The target is an alphaproteobacterial transcriptional regulator with an AbiEi antitoxin domain, from a type IV toxin-antitoxin system, or possibly one domain of that protein.

Target sequence: MFTDPKLGVIEGKNSGLPWDWGLTMSTPERAILEAMDELPHHESFHTLDMVFESLTTLRPRLISDLLQACQKIKVKRLFFVFADRHDHPWRKRIDPQAFNLGSGDRALIQGGKIHPRYRIMVPEEFVKPEAEHGA

Starting binder: DRRRPLEKLENDDVEIEIEVEQDDDGADVTARTDNPEKAALLFSDPDADGGRRPSRSFSPKNPTITVRVKKGDRLTVLYAFR

Co-folded model of the target and the binder:
Amino acid sequence: MFTDPKLGVIEGKNSGLPWDWGLTMSTPERAILEAMDELPHHESFHTLDMVFESLTTLRPRLISDLLQACQKIKVKRLFFVFADRHDHPWRKRIDPQAFNLGSGDRALIQGGKIHPRYRIMVPEEFVKPEAEHGA
Amino acid sequence: DRRRPLEKLENDDVEIEIEVEQDDDGADVTARTDNPEKAALLFSDPDADGGRRPSRSFSPKNPTITVRVKKGDRLTVLYAFR
Repeated sequence: MFTDPKLGVIEGKNSGLPWDWGLTMSTPERAILEAMDELPHHESFHTLDMVFESLTTLRPRLISDLLQACQKIKVKRLFFVFADRHDHPWRKRIDPQAFNLGSGDRALIQGGKIHPRYRIMVPEEFVKPEAEHGA
Repeated sequence: DRRRPLEKLENDDVEIEIEVEQDDDGADVTARTDNPEKAALLFSDPDADGGRRPSRSFSPKNPTITVRVKKGDRLTVLYAFR
């Protein structure tokens, strides 16, 4: 999925144990992009909506590096659908136009609505931002 | 001993505690919460189902989630507080 396989990867700590290997983990920035790849069949929009609501402190430089390295158009479009919906402070520091989001419409699900900005079919509630201000 | 804390996350209402038990072949990663109605967790196992990975979330009936991660694989964990 990413052209840099080490981006957003935390190498594990393993001091004081008889084993000489450590557990490797994804950072939250990499993890949320990996989770977008699981929509719609292996993960639900509802679960990821709940997770995304809590991602208030993501690092915009790392997210931007991951989005540049990301080879899957679906993942990048879905990320921005959720990011626009939740509008966390870090979202304002990321410009979707800086990334290759492909062209044309993408039919991800049946019975949804095409997102007007990111042109991917999502459940209807995801087309409107969670508006708490304006509009 | 073999079980050690990996991560502890909390806010005013919810605690999530993640522990690891390693052996020569991999690790069992266990997440526990004291408030499953206000916590969500996604574990992923890159090797599950031939590269497909099931989401795992807390529920009121099951405030504990355990996944197995093989040596050399990467754990993906996401947390949510509601």

Every structure and outcome described here is a computed prediction, not a measurement.

## Candidate 1

What does Arg4→Gly + Asp23→Pro + Leu78→Met + Tyr79→Leu do to the starting binder, our first reference? On the target, Arg4 touches Leu17, Asp23 makes a backbone hydrogen bond to Trp21, Leu78 nestles among Pro28, Ala31, Ile32 and Val51, and Tyr79 grazes Val51 and Ser54.

It is predicted to bind worse, with no reliable placement. Proline cannot donate a backbone hydrogen bond and methionine may fit less snugly, but neither edit is isolated.

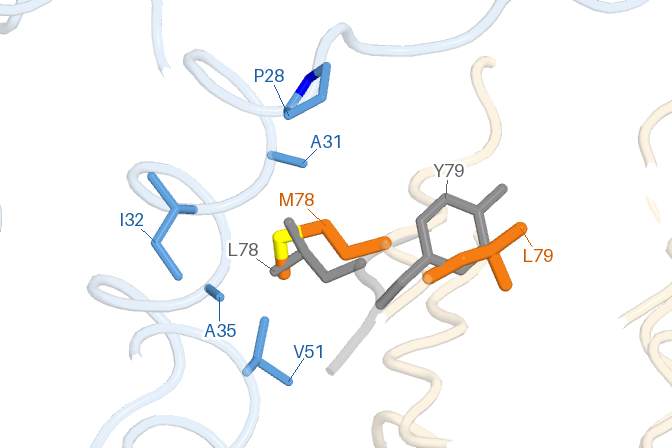
Leu78→Met and Tyr79→Leu near target Pro28, Ala31, Ile32 and Val51, with old side chains gray, new ones orange and target residues blue. These views use one predicted model apiece and draw its polar contacts as dashes; the discussion ignores those that don't recur across predictions.

## Candidate 2

How does Arg4→Ala + Arg53→Glu + Arg74→Thr fare? Arg4 touches target Leu17, Arg53 forms a salt bridge with target Glu38, and Arg74 forms one with target Glu34 while lying along Thr24 to Ser26.

It ranks worse, and its position is uncertain. Glu53 might be repelled by the target's glutamates.

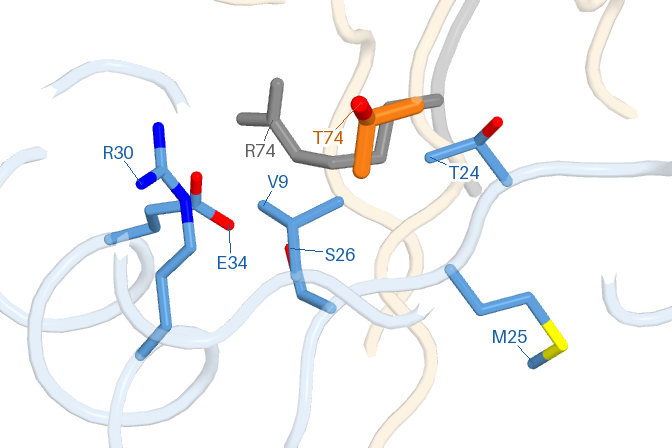
Arg74→Thr beside target Thr24, Met25, Ser26, Arg30 and Glu34.

## Candidate 3

What follows from Ala40→Asn + Arg52→Asn + Arg82→Lys? Ala40 and Arg82 rest against target Met50, and Arg52 hydrogen-bonds to target His42.

The result is a predicted loss, without a dependable pose. Polar asparagine may be a poor neighbor for the greasy methionine.

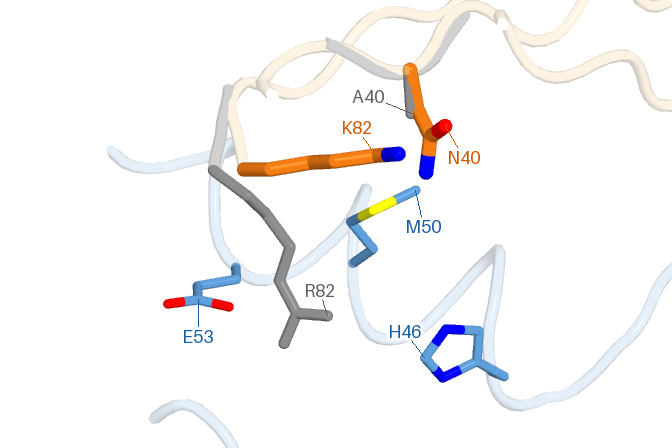
Arg82→Lys and Ala40→Asn, overlaid on the reference pose, near target His46, Met50 and Glu53.

## Candidate 4

What about Arg74→Thr + Thr76→Ser? Besides pairing with target Glu34, Arg74 sits near the like-charged target Arg30. Thr76 hydrogen-bonds to target Ser26 and Glu34 and touches Ala31.

This pair is predicted to bind better and becomes the reference. Ser76 keeps those contacts, while Thr74 still lies along target Thr24 to Ser26. Relief from repulsion by Arg30 may outweigh the lost salt bridge. Thr74 also appears in candidate 2, so that loss probably arose from its companions.

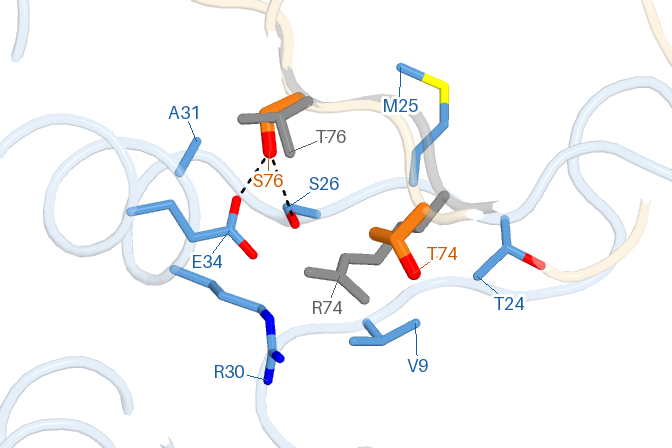
Arg74→Thr and Thr76→Ser among target Thr24, Ser26, Arg30, Ala31 and Glu34.

## Candidate 5

Where does Ala40→Arg + Leu78→Phe lead? Ala40 now only brushes target Met50, while Leu78 contacts target Ala31, Ile32 and Val51.

The candidate ranks far worse and finds no convincing pose. Both side chains grow, so either could crowd the target's helices.

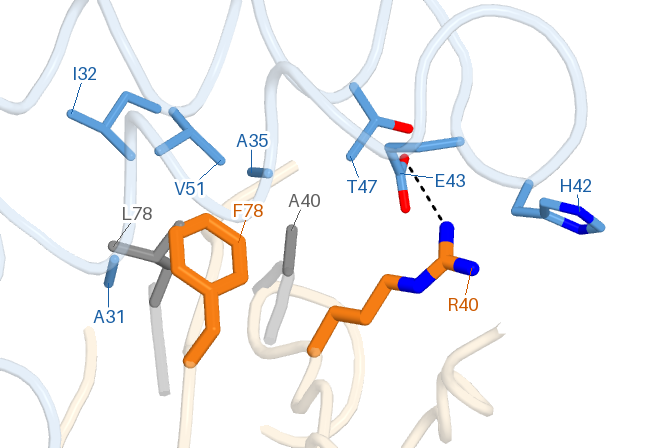
Leu78→Phe and Ala40→Arg near target Ala31, Ile32, Glu43, Thr47 and Val51.

## Candidate 6

What comes of Ala27→Gln + Thr74→Ser + Leu75→Val + Leu78→Phe? On the target, Ala27 skims Trp21 and Leu23, Thr74 follows Thr24 to Ser26, Leu75 touches Met25 and bonds backbone to backbone with Thr24 and Ser26, and Leu78 occupies its hydrophobic patch.

By the model, it is much less likely to bind, and its placement is unresolved. Phe78 is shared with candidate 5, suggesting that the ring fits poorly.

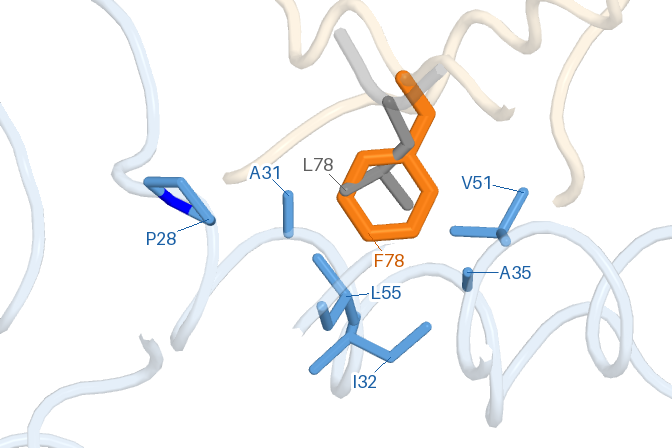
Leu78→Phe, overlaid on the reference pose, among target Pro28, Ala31, Ile32 and Val51.

## Candidate 7

How does Lys8→Arg + Val20→Leu + Ala27→Val + Leu42→Ile compare? Lys8 has no lasting contact. Val20 touches target Leu23, Ala27 skims target Trp21 and Leu23, and Leu42 lightly meets target Ala35, Glu43 and Leu48.

It ranks better, and all four edits carry forward. Leu20 additionally reaches target Trp19, Val27 settles against target Trp21, and Ile42 fits against target Ala35, Glu43, Thr47, Leu48 and Val51. Arg8 stays clear. Fuller hydrophobic packing probably outweighs two lost hydrogen bonds to Trp21, though the credit cannot be divided.

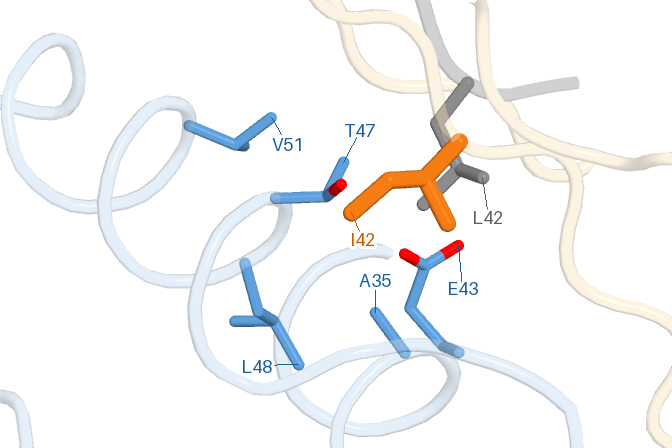
Leu42→Ile among target Ala35, Glu43, Thr47, Leu48 and Val51.

## Candidate 8

What happens with Pro5→Ile + Gln22→Lys + Arg53→Ala + Arg56→Lys? Pro5 has no regular partner, Gln22 leans on target Trp21, Arg53 pairs with target Glu38 and touches His42, and Arg56 grazes that same glutamate.

The set is predicted to be harmless, ranking about level, and the reference stays. Lys22 still meets Trp21, while the other three make no persistent contact. The salt bridge appears dispensable.

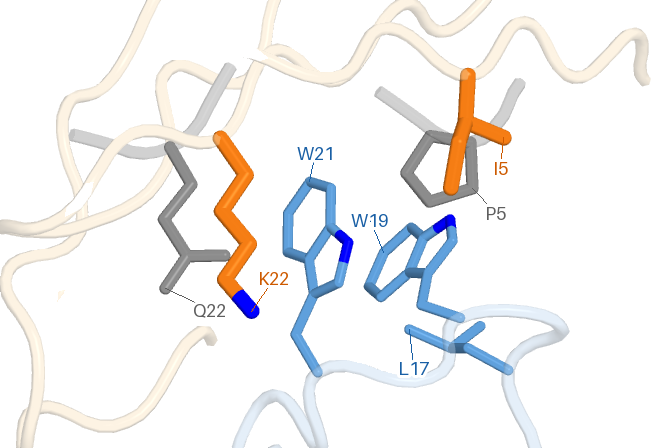
Gln22→Lys and Pro5→Ile near target Leu17, Trp19 and Trp21.

## Candidate 9

What is the effect of Arg2→Glu + Arg53→Gly + Phe81→Ile? Of these, only Arg53 steadily engages the target, at Glu38 and His42.

The trio is predicted to be helpful and becomes the reference. None of the new residues holds a target contact. Elsewhere, binder Leu6 regains target Met25 and binder Val69 leaves target Leu23. The contacts do not explain the gain.

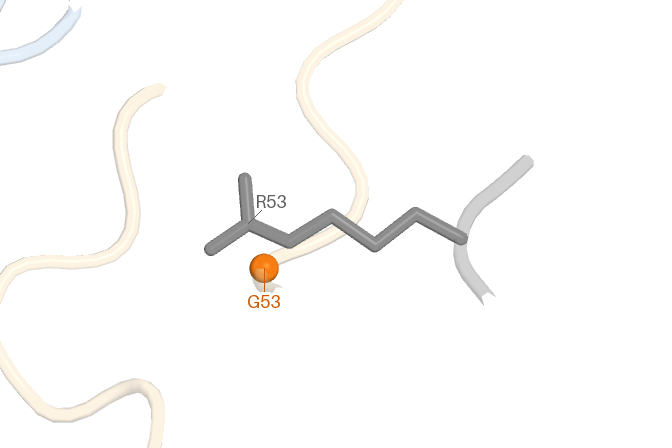
Arg53→Gly, with the old binder overlaid on the new pose and no target residue close enough to draw.

## Candidate 10

How does the model judge Glu2→Val + Arg4→Val + Ser44→Trp + Thr74→Phe? Glu2 is free of the target, Arg4 touches target Pro18, Ser44 meets target Glu34, and Thr74 lies on target Thr24 and Met25.

The predicted loss is large. Yet both valines reach target Trp19, Trp44 spreads over target Glu34, Ala35 and Glu38, and Phe74 extends to target Val9 and Arg30. Covering charged groups with rings may be costly; added contact alone does not ensure improvement.

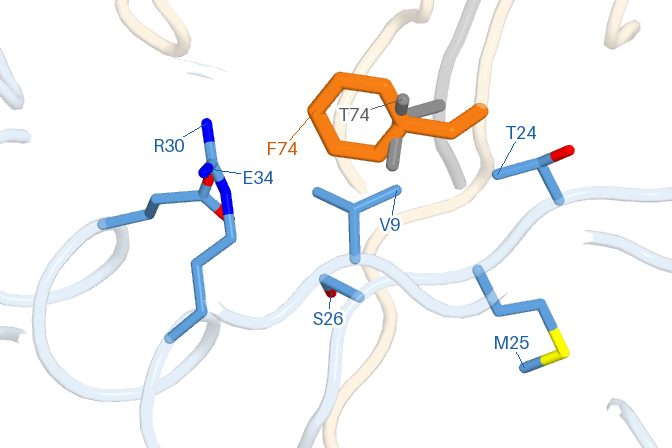
Thr74→Phe near target Val9, Thr24, Ser26 and Arg30.

## Candidate 11

What does Leu20→Val + Lys71→Asp + Thr74→Trp + Leu75→Asn bring? On the target, Leu20 touches Trp19 and Leu23, Lys71 touches Trp21, Thr74 meets Thr24 and Met25, and Leu75 covers Leu23 and Met25 alongside its backbone bonds.

It is predicted to bind far worse, with no trustworthy pose. Smaller or more polar side chains at 20, 71 and 75 probably strip away hydrophobic contact, and Trp74 may be too bulky.

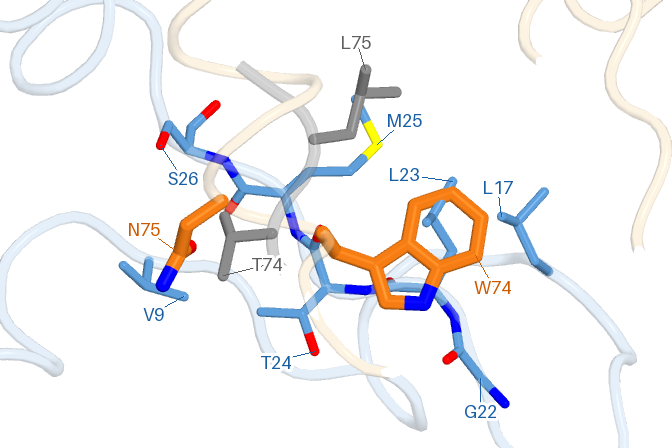
Leu75→Asn and Thr74→Trp, overlaid on the reference pose, along target Leu23 to Ser26.

## Candidate 12

How does Leu20→Ile + Leu41→Asn + Ser55→Thr turn out? Leu20 spans target Trp19 and Leu23, Leu41 brushes target Glu43 and Thr47, and Ser55 brushes target Glu38 and His42.

It ranks far worse, although Thr55 adds hydrogen bonds to target His42 and Glu43. Ile20 trades Leu23 for Trp21, and Asn41 loses touch with the target. Altered packing, or asparagine unsettling its strand, could be responsible.

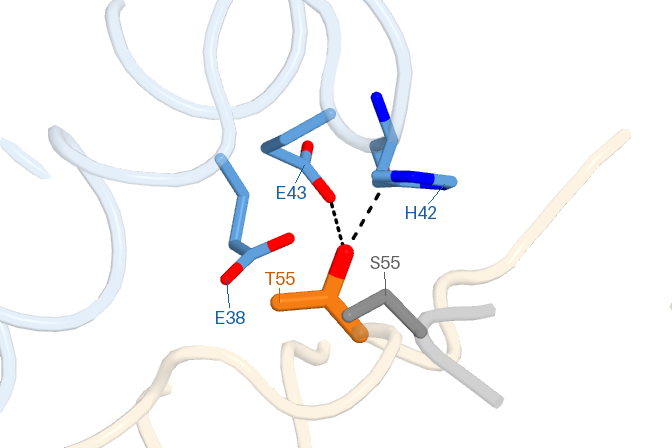
Ser55→Thr beside target Glu38, His42 and Glu43.

## Candidate 13

What results from Glu37→Gln + Leu78→Phe + Tyr79→Phe + Ala80→Pro? Glu37 has no steady partner. Leu78 fills its patch around target Ala31 and Ile32, Tyr79 grazes target Val51 and Ser54, and Ala80 touches target Val51.

A large predicted loss follows, and the model cannot place the binder reliably. Phe78 is again suspect, and proline could also distort this strand.

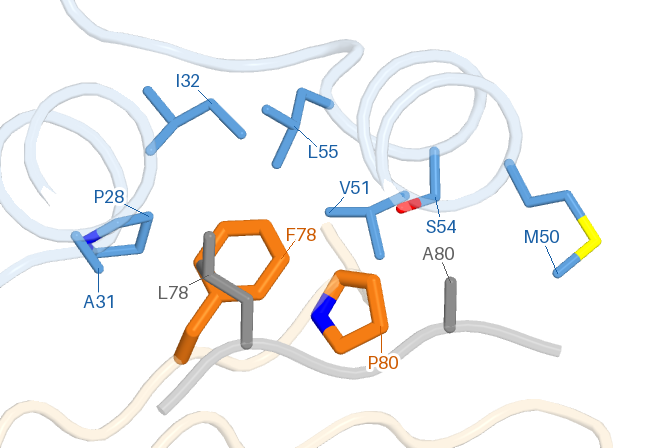
Leu78→Phe and Ala80→Pro near target Ala31, Ile32, Met50 and Val51.

## Candidate 14

What about Ala39→Val + Lys71→Leu + Arg82→Tyr? Ala39 lightly meets target Met50, Arg82 rests on it, and Lys71 lies against target Trp21.

This combination is predicted to be very harmful. Tyr82 retains Met50, but Val39 and Leu71 lose their partners, and binder Ala40 also leaves Met50. Lysine's long chain may reach the tryptophan better than leucine does.

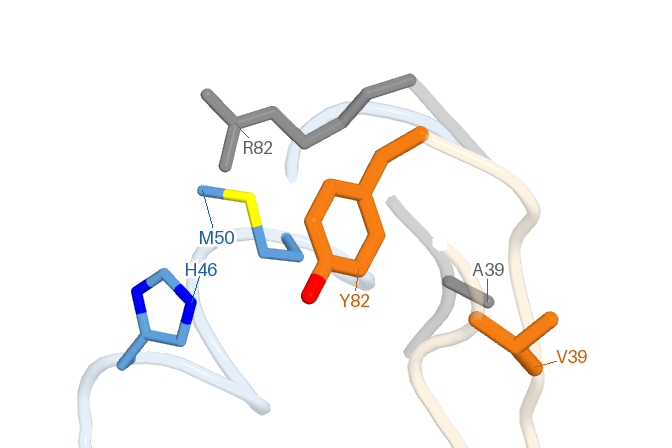
Arg82→Tyr and Ala39→Val near target His46 and Met50.

## Candidate 15

How does Leu6→Ile + Leu20→Val + Arg52→Tyr + Gly53→Arg rank? Leu6 touches target Met25, Leu20 touches target Trp19 and Leu23, and positions 52 and 53 make no stable contact.

It ranks worse. Tyr52 meets target His42 and Arg53 grazes target Glu38, but Ile6 and Val20 both disengage. Side chains that branch nearer the backbone may lack leucine's reach here.

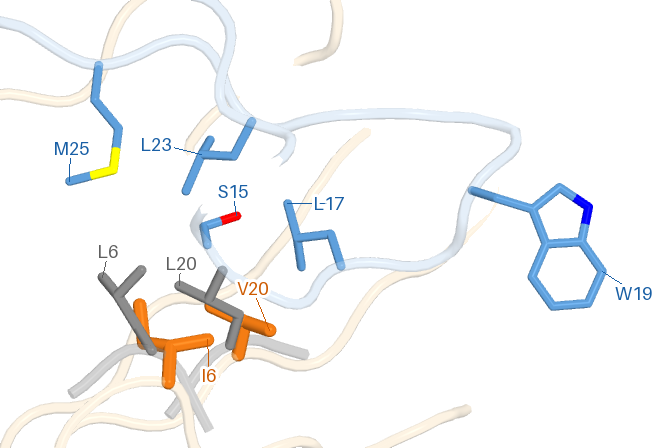
Leu20→Val and Leu6→Ile near target Trp19, Leu23 and Met25.

## Candidate 16

What does Glu37→Ser + Lys38→Arg + Gly51→Lys + Val77→Ile do? Glu37 and Gly51 have no lasting partners, Lys38 skims target Met50, and Val77 skims target Ala31.

Predicted binding is about unchanged, so the reference stays. Arg38 and Ile77 remain marginal, the latter also brushing target Met25, and the other two stay clear. These peripheral positions seem tolerant.

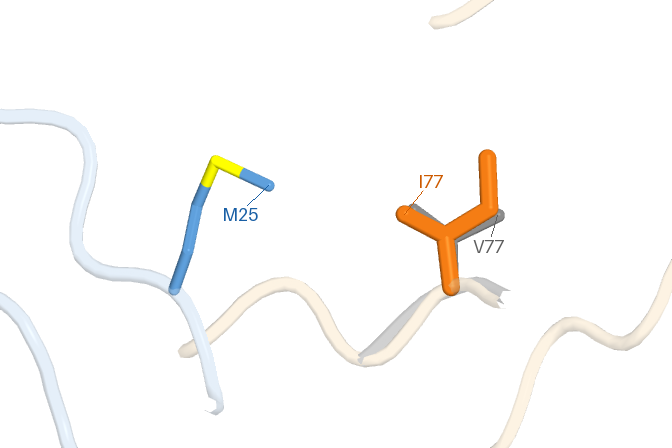
Val77→Ile beside target Met25.

## What the predictions favor

The best design is candidate 9, which includes the edits of candidates 4 and 7. It ranks far better than the start, and its interface is predicted with confidence.

Final binder: DERRPLERLENDDVEIEIELEQDDDGVDVTARTDNPEKAALIFSDPDADGGRGPSRSFSPKNPTITVRVKKGDTLSVLYAIR

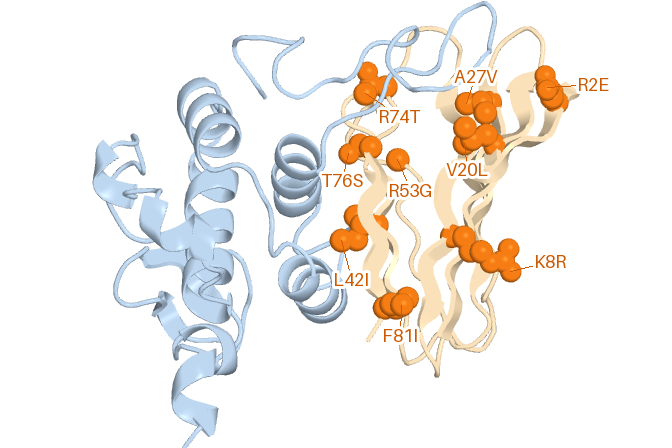
The whole final complex, with the target pale blue, the binder pale orange and side chains that differ from the start as orange spheres.

The predictions favor aliphatic side chains against the target's helices: binder Leu78 on Pro28, Ala31, Ile32 and Val51, and binder Ile42 on Ala35, Thr47, Leu48 and Val51. Small Ala40 and Ala80 sit beside target Met50 and Val51.

Along the target loop from Trp19 to Ser26, they favor hydrophobic reach from binder Leu6, Leu20, Val27, Leu75 and the chain of Lys71, with Leu75 also pairing backbone to backbone. Small polar residues suit binder positions 74 and 76, the latter hydrogen-bonding to target Glu34. A salt bridge to target Glu38 appears unnecessary.

Since edits came in groups, the cautions are inferences. The predictions argue against replacing Leu78, putting aromatic rings at 74, enlarging Ala40, exchanging Leu20 for valine or isoleucine, giving up Lys71, and placing proline in the contacting strands.